Antibiotic biosynthesis monooxygenase: review of a 65-residue minibinder, variant by variant

The target is an antibiotic biosynthesis monooxygenase from Actinomycetota; the sequence used may be a single domain of it.

Target sequence: MTERSAPNDPHPTSRFEPGQVVTVFRSRLATTGATPGVPDGYPEMADRMVELGTSMPGFVDFKTFTADDGERLAVITFADEQSQLAWRRQNEHALAQEAGRQRFYDEYSLQVCTCDRVSTFDR

Starting binder sequence: SLADIVFQLLLAGVPPQPILDIFEEFIKEQEEKLKRTGSEGAAEAVRMWKMLYQFVRNVKRRLEQ

The structures and the changes in binding described here are a structure prediction model's assessment of each variant; nothing was measured, and whether any of these designs really binds is unknown.

As a variant of the running best, here the starting design itself, Q30H/G41L was predicted to be an equally effective binder of the target. Gln30, in the binder's second helix, lay against the target's loop residue Asp40. His30 stayed there and added a side-chain hydrogen bond to the Asp40 backbone. Gly41, at the start of the third helix, had shared a backbone-to-backbone hydrogen bond with Asp40; Leu41 lost it and made only slight contact with target Val38 and Asp40. The binder's Ser39 also lost its hydrogen bond to Asp40. Polar gains and losses around Asp40 may have roughly cancelled. The starting design was kept.

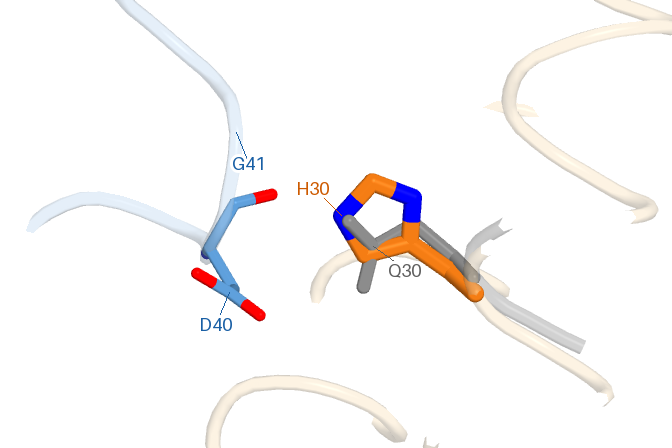
Close-up of Q30H, with the old side chain in gray, the new one in orange and target residues Asp40 and Gly41 in blue. The close-ups each come from a single predicted structure, whose polar contacts are dashed; the text goes by what most predictions agree on, which may be fewer bonds.

The predicted affinity of the Q8W variant, set against the running best, came out ahead. Position 8 is in the binder's first helix, facing the target's sheet. Gln8 had rested on target Phe25, Ala74 and Ile76. Trp8 kept Ile76 and turned to Gly53, Phe59 and Phe62 instead. A large aromatic side chain probably suits this greasy, aromatic-rich patch better than a polar amide does. Q8W was carried forward as the new running best.

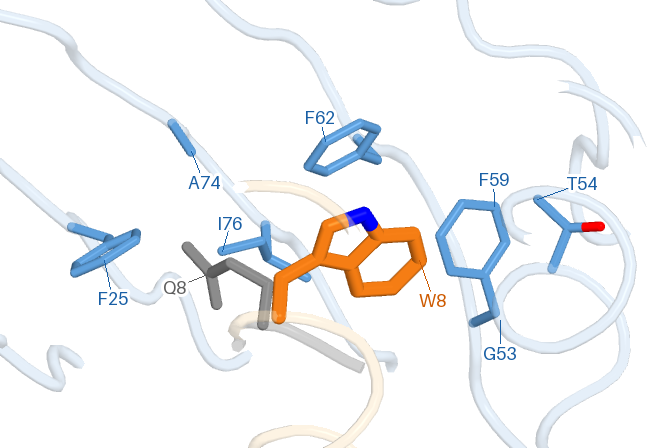
Close-up of Q8W beside target residues Gly53, Phe59, Phe62 and Ile76, with Phe25, Thr54 and Ala74 also drawn.

The K33E/M48F variant was built from the running best. Toward the target, it was predicted to be the weaker binder. Lys33, in the second helix, had formed a salt bridge with target Asp40; Glu33 had no lasting contact with the target. In the third helix, Phe48 rested on target Pro39 just as Met48 had. The binder's Glu25 also lost its salt bridge with target Arg48. Placing a negative charge near Asp40 is a plausible cause, but this variant alone could not separate K33E from M48F. Neither replacement was kept.

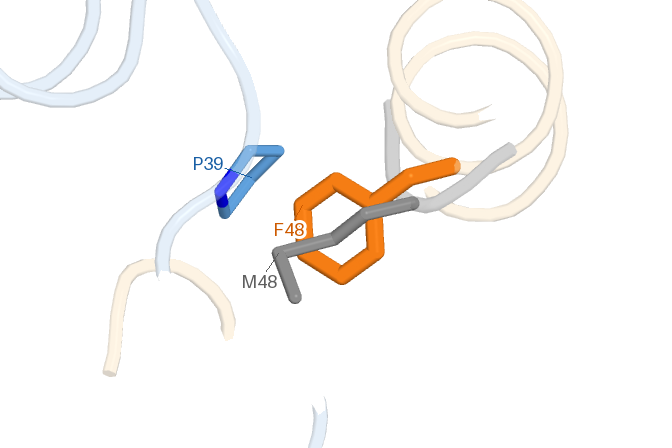
Close-up of M48F, made together with K33E, beside target Pro39.

Once A12V/E25P was made, the predicted interaction with the target was preserved as in the running best. Ala12, near the end of the first helix, touched the target's strand residue Phe78, and Val12 did the same. Glu25, in the second helix, had a salt bridge with target Arg48, which Pro25 could not form. Elsewhere, the binder's Asp4 gained a hydrogen bond to target Ser27. The Arg48 salt bridge may have counted for little in the prediction, or the gains elsewhere may have covered its loss. The running best did not change.

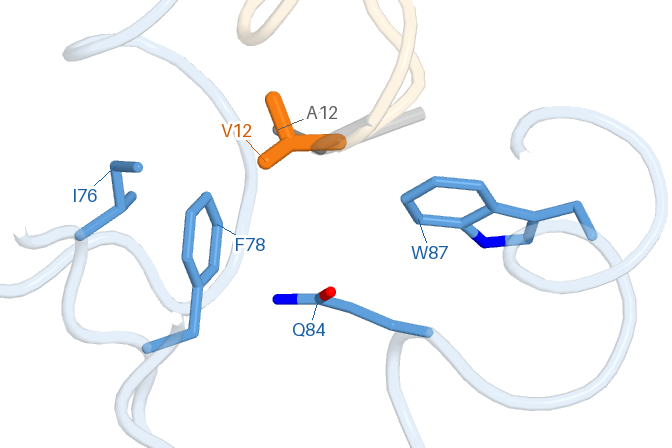
Close-up of A12V beside target residues Ile76, Phe78, Gln84 and Trp87.

The I19S/E44Q variant was set against the running best, and its predicted binding to the target was found to be inferior. Ile19, in the second helix, sat against the target's helix residue Met49; Ser19 still touched it. Glu44, in the third helix, had made only light contact with target Pro36 and Pro39, and Gln44 kept just the touch on Pro36. A new hydrogen bond from the backbone of the binder's Gly13 to target Trp87 did not make up the difference. Serine is smaller and more polar than isoleucine, so it probably filled the space beside Met49 less well. Both replacements were dropped.

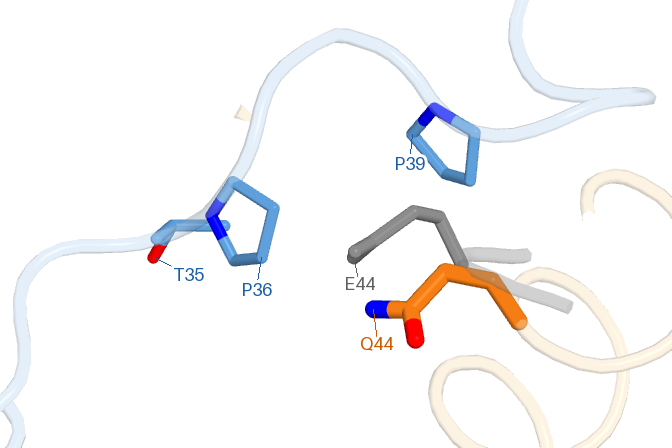
Close-up of E44Q beside target residues Thr35, Pro36 and Pro39.

As a variant of the running best, V14W/F23H was predicted to be a far weaker binder of the target. Val14, in the loop after the first helix, touched target Leu52 and Met56. Trp14 kept both, added Ser55, and its backbone hydrogen-bonded to target Asn91. His23, in the second helix, stayed against Met45 and Met49, where Phe23 had been. Away from these positions, two salt bridges disappeared: the binder's Glu25 with target Arg48, and its Lys33 with target Asp40. Those losses may be part of the answer, but the contacts at the edited positions do not explain so large a drop. The running best was retained.

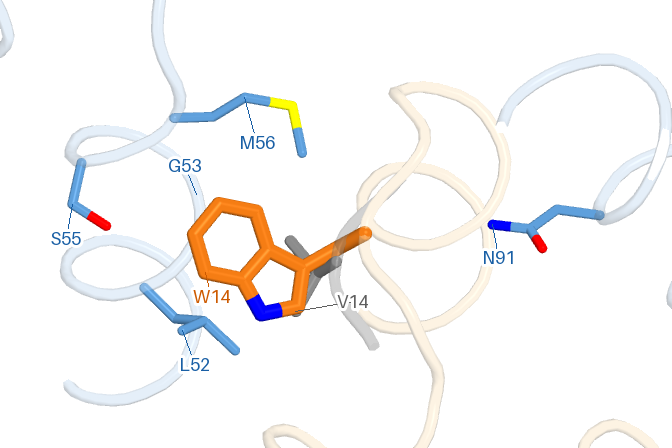
Close-up of V14W beside target residues Leu52, Gly53, Ser55, Met56 and Asn91.

The predicted affinity of the E44D/L52A variant, set against the running best, came out even. Both positions are in the third helix. Asp44 gave up the light contact Glu44 had with target Pro36 and Pro39. Leu52 had rested on the target's loop residue Phe104, which the much smaller Ala52 no longer reached. The binder's Leu2 also lost a backbone hydrogen bond to target Tyr42, while Phe7 gained contact with Tyr108. These losses may have been minor or offset by gains elsewhere. The running best stood.

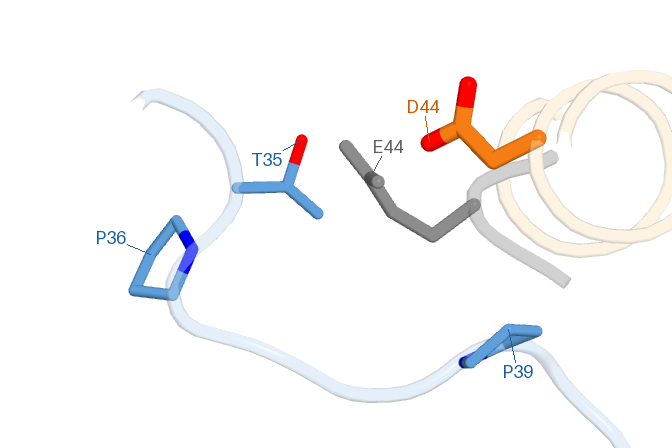
Close-up of E44D beside target residues Thr35, Pro36 and Pro39.

The M48F variant was built from the running best. Toward the target, it was predicted to be the weaker binder. This was the same third-helix replacement tried earlier with K33E, now on its own. Phe48 again lay against target Pro39, as Met48 had. The binder's Phe26 lost contact with target Arg48, while Leu2, Phe7 and Ile22 each gained a neighbor. The contacts do not explain the result. It does show that M48F was unfavorable by itself and could account for at least part of the earlier loss, leaving K33E unresolved. Met48 stayed.

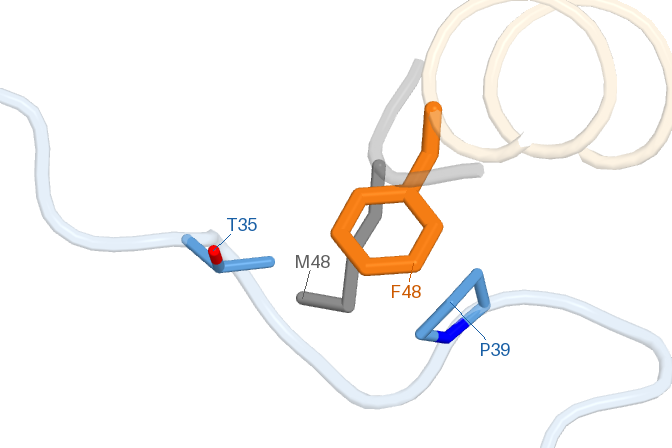
Close-up of M48F, made alone, beside target residues Thr35 and Pro39.

Once W8Q/W49Y was made, the predicted interaction with the target was preserved as in the running best. W8Q restored the starting residue, so this was the starting design with Tyr49 added. The side chain of Gln8 hydrogen-bonded to the backbone of target Thr23 and Ala74 and lay against Phe25 and Phe62. Trp49, in the third helix, had covered target Pro39, Tyr42 and Met45. Tyr49 kept Met45, and its side chain hydrogen-bonded to the backbone of Asp40 and Tyr42. Since Trp8 had earlier beaten Gln8, Tyr49 may have made up the ground, its hydroxyl allowing hydrogen bonds that tryptophan did not make here. The variant was not carried forward.

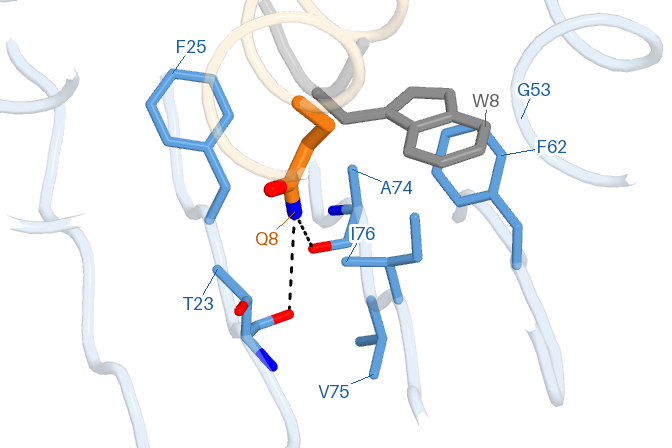
Close-up of W8Q beside target residues Thr23, Phe25, Gly53, Phe62, Ala74, Val75 and Ile76.

The L11N/E25Q variant was set against the running best, and its predicted binding to the target was found to be superior. Leu11, in the first helix, had touched target Leu95 and Leu110; Asn11 instead hydrogen-bonded to Arg88, on a target helix. In the second helix, Gln25 exchanged the salt bridge with target Arg48 for a hydrogen bond. The binder's Asp4 also gained a hydrogen bond to target Ser27. A polar side chain is a natural partner for Arg88, which may have helped, though the two replacements were not separated. Both were carried forward in the new running best.

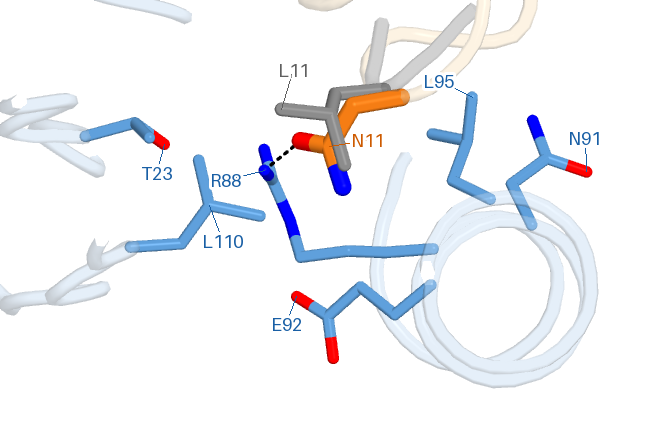
Close-up of L11N beside target residues Thr23, Arg88, Asn91, Glu92, Leu95 and Leu110.

As a variant of the running best, S1Y/F7I was predicted to be a weaker binder of the target. Ser1, at the binder's first position, had hydrogen-bonded to target Arg72. Tyr1 left it for Tyr42, Ala46 and Thr64. Phe7, in the first helix, had been surrounded by target Phe25, Leu95, Tyr105, Tyr108 and Leu110; Ile7 lost Leu95 and Leu110. Isoleucine is smaller and lacks an aromatic ring, so it probably filled this pocket less completely, although the change at position 1 may also have contributed. Ser1 and Phe7 were kept.

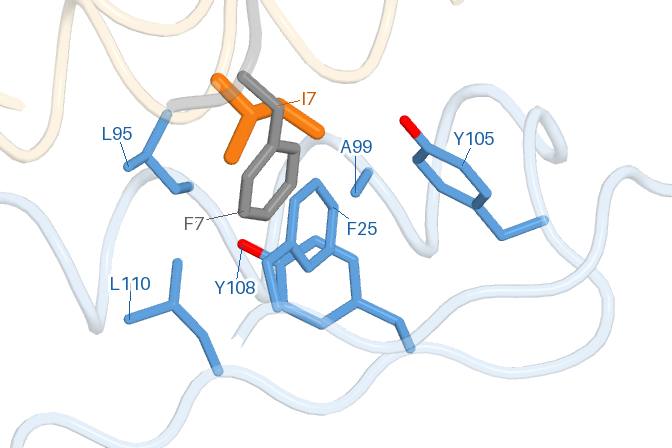
Close-up of F7I beside target residues Phe25, Leu95, Ala99, Tyr105, Tyr108 and Leu110.

The predicted affinity of the F26V/S39T variant, set against the running best, came out far behind. Phe26, in the second helix, had touched target Glu44, Met45 and Arg48; Val26 held only Met45. Ser39, in the loop before the third helix, had hydrogen-bonded to target Asp40, and Thr39 did not. The nearby backbone hydrogen bond between the binder's Gly41 and Asp40 went too, although the side chain of Trp49 gained one to the Asp40 backbone. Losing several contacts at once may explain the drop, but not which replacement caused it. The running best was unchanged.

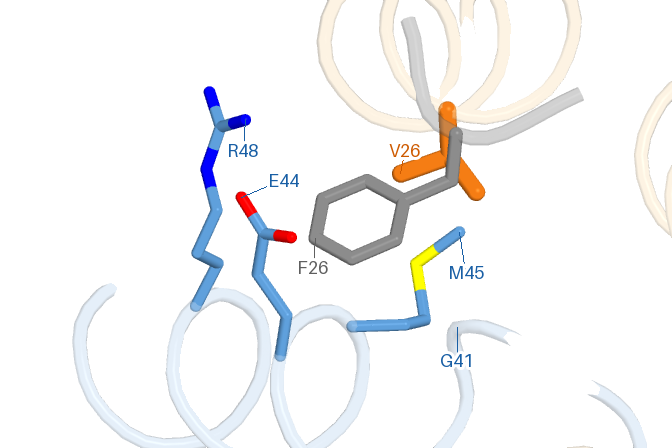
Close-up of F26V beside target residues Gly41, Glu44, Met45 and Arg48.

The D4L/E44I variant was built from the running best. Toward the target, it was predicted to be the weaker binder. Asp4, in the first helix, had a salt bridge with target Arg72 and hydrogen bonds to Ser27 and Tyr105. Leu4 kept none of these and simply lay against Phe25, Thr64 and Arg72. Ile44, in the third helix, touched the same target residues as Glu44: Gly37, Val38 and Pro39. The uncharged leucine could not replace the pairing with Arg72, which is the likelier reason for the loss, though the pair was not split. Asp4 and Glu44 remained.

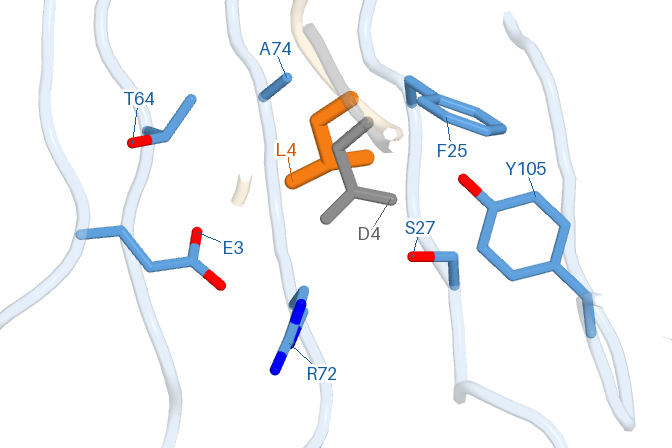
Close-up of D4L beside target residues Phe25, Ser27, Thr64, Arg72 and Tyr105, with Glu3 and Ala74 also drawn.

Once F26E/M48E was made, the predicted interaction with the target was strengthened. Phe26 had touched target Glu44, Met45 and Arg48. Glu26 kept Met45 and formed a salt bridge with Arg48. In the third helix, Glu48 made only light contact with target Pro39, where Met48 had rested more firmly. The binder's Leu2 lost its backbone hydrogen bond to target Tyr42. The attraction between Glu26 and Arg48 may have contributed, but the share belonging to M48E is unknown. Both replacements were carried forward.

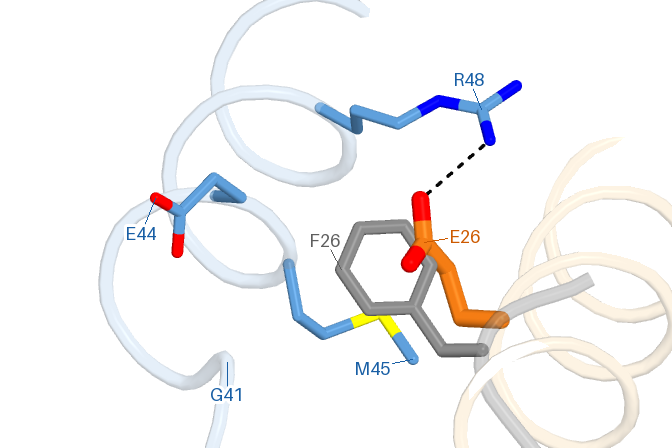
Close-up of F26E beside target residues Gly41, Glu44, Met45 and Arg48.

The W8H/Q25E variant was set against the running best, and its predicted binding to the target was found to be far inferior. His8 gave up target Gly53 but touched Thr23, Phe25, Phe62, Ala74 and Ile76, and its side chain hydrogen-bonded to the Ala74 backbone. Glu25 restored the salt bridge with target Arg48. Nearby, the binder's Ile5 lost Val50 and Leu9 lost Leu52. Histidine's smaller, more polar ring may suit this greasy patch less well than tryptophan's, but the contacts at the edited positions do not account for the size of the drop. Trp8 and Gln25 were kept.

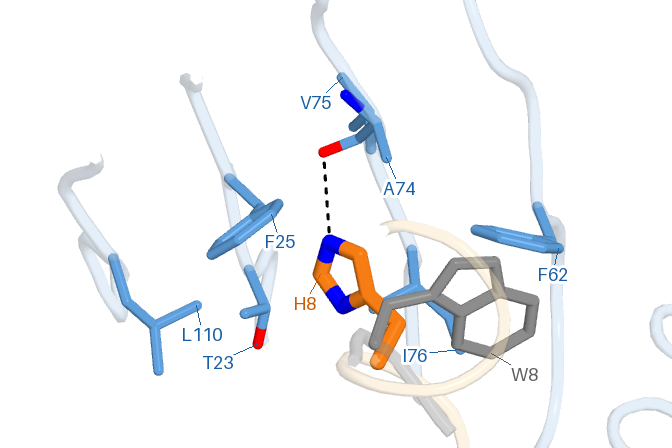
Close-up of W8H beside target residues Thr23, Phe25, Phe62, Ala74, Val75, Ile76 and Leu110.

As a variant of the running best, L9I/A12V was predicted to be a stronger binder of the target. Both positions are in the first helix. Leu9 had rested on target Met49 and Leu52; Ile9 kept Met49 and took up Gly53. Val12 touched Phe78, as Ala12 had. Between them, Asn11 now hydrogen-bonded to target Arg88 through its side chain and to Asn91 through its backbone. Valine offers more hydrophobic surface to Phe78 than alanine does, which may have helped, but L9I was not tested apart from it. This variant became the running best.

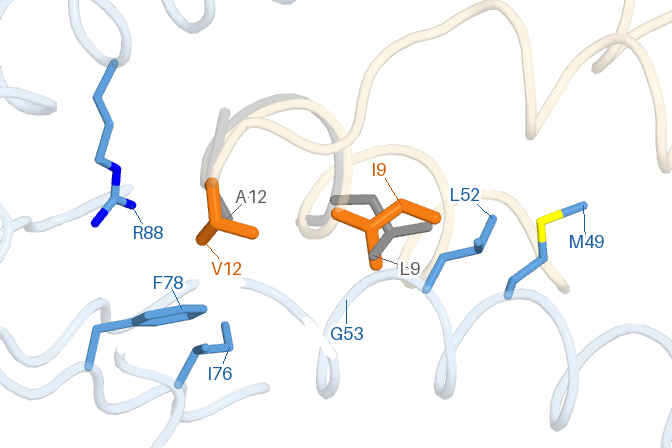
Close-up of L9I and A12V beside target residues Met49, Leu52, Gly53, Ile76, Phe78 and Arg88.

The predicted affinity of the N11Y variant, set against the running best, came out even. Tyr11 gave up the hydrogen bond to target Arg88 but lay against that residue, along with Thr23, Glu92 and Leu110. The backbone hydrogen bond to Asn91 survived. The broader contact of the larger side chain may have compensated for the lost hydrogen bond. Asn11 was kept.

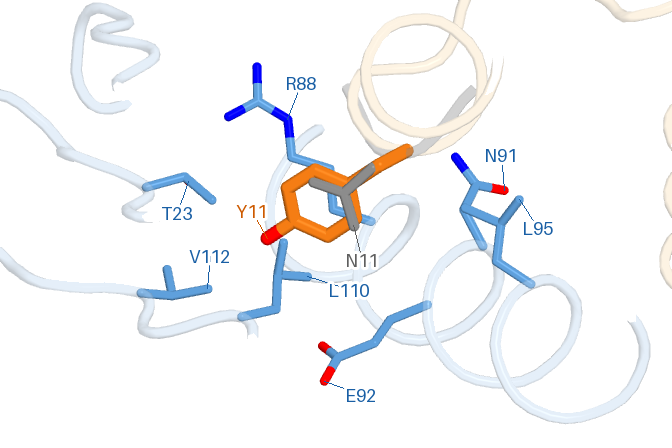
Close-up of N11Y beside target residues Thr23, Arg88, Asn91, Glu92, Leu95, Leu110 and Val112.

The N11L/V12A variant was built from the running best. Toward the target, it was predicted to be the weaker binder. It returned both positions to their starting residues. Leu11 touched target Glu92, Leu95 and Leu110 but lost the hydrogen bonds to Arg88 and Asn91; Ala12 still met Phe78. Losing both hydrogen bonds may explain the result, since Tyr11 had kept one of them, though V12A could also have contributed. The running best was not replaced.

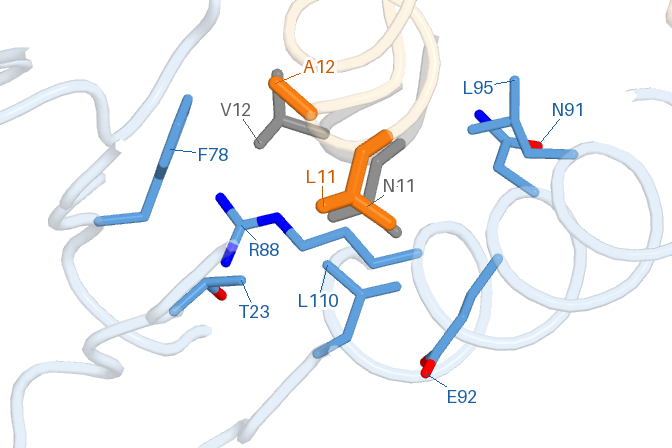
Close-up of N11L and V12A beside target residues Thr23, Phe78, Arg88, Asn91, Glu92, Leu95 and Leu110.

Once W8F/R62K was made, the predicted interaction with the target was badly undermined. Phe8 held the same target residues as Trp8: Gly53, Phe62 and Ile76. Arg62, late in the third helix, had a salt bridge with target Glu98 and a hydrogen bond to Gln97, despite lying close to the like-charged Arg101. Lys62 still touched Ala94, Gln97 and Glu98 but made neither polar contact. Their loss is a reasonable explanation, though the smaller aromatic at position 8 may share the blame. Trp8 and Arg62 were retained.

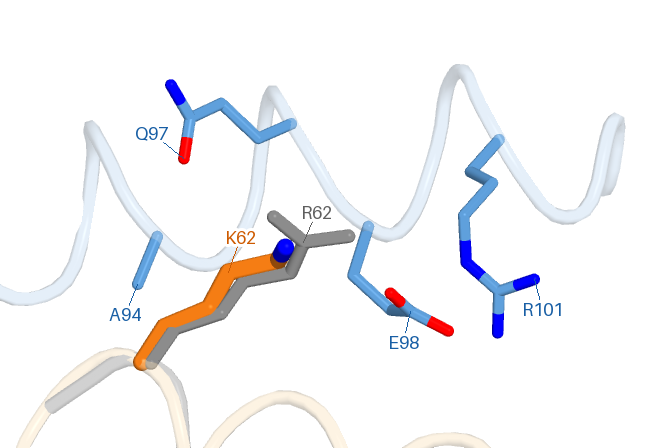
Close-up of R62K beside target residues Ala94, Gln97, Glu98 and Arg101.

The overall best was therefore the L9I/A12V variant, predicted to bind far more strongly than the starting design. It carries Q8W, L9I, L11N, A12V, E25Q, F26E and M48E.

Final binder sequence: SLADIVFWILNVGVPPQPILDIFEQEIKEQEEKLKRTGSEGAAEAVREWKMLYQFVRNVKRRLEQ

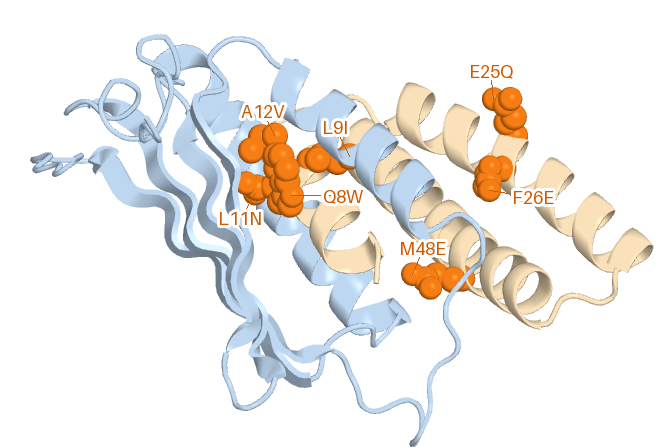
The whole final complex, with the target in pale blue, the binder in pale orange and the side chains that differ from the starting design as orange spheres.

For this target, the predictions favor a first helix that is greasy where it meets the sheet and polar at a few exact points. Position 8 favors tryptophan against Gly53, Phe62 and Ile76; its gain over glutamine was seen in isolation, while histidine and phenylalanine fared badly only in company with other replacements. Position 7 favors a large aromatic among Phe25, Leu95, Tyr105, Tyr108 and Leu110. Position 4 favors an acid facing Arg72. Position 11 accepts asparagine or tyrosine about equally, and leucine looks less suitable. Valine at position 12, against Phe78, is supported but never proven alone.

In the second helix, a hydrophobic residue at position 19 appears to suit Met49, and Lys33 is worth keeping opposite Asp40. Glu26 came in with a salt bridge to Arg48, but the final model no longer shows it, so that pairing is a weak basis for design. In the third helix, Arg62 appears valuable for Gln97 and Glu98, and tyrosine at position 49 deserves a test beside Trp8.

The predictions advise against phenylalanine at position 48, the one clear single-replacement loss. With less certainty, because edits came together, they also advise against removing the charge at position 4, shrinking Phe7, or disturbing Ser39 and the contacts around Asp40. Finally, similar contacts did not guarantee a similar outcome, so a replacement that seems to preserve the interface still needs its own test.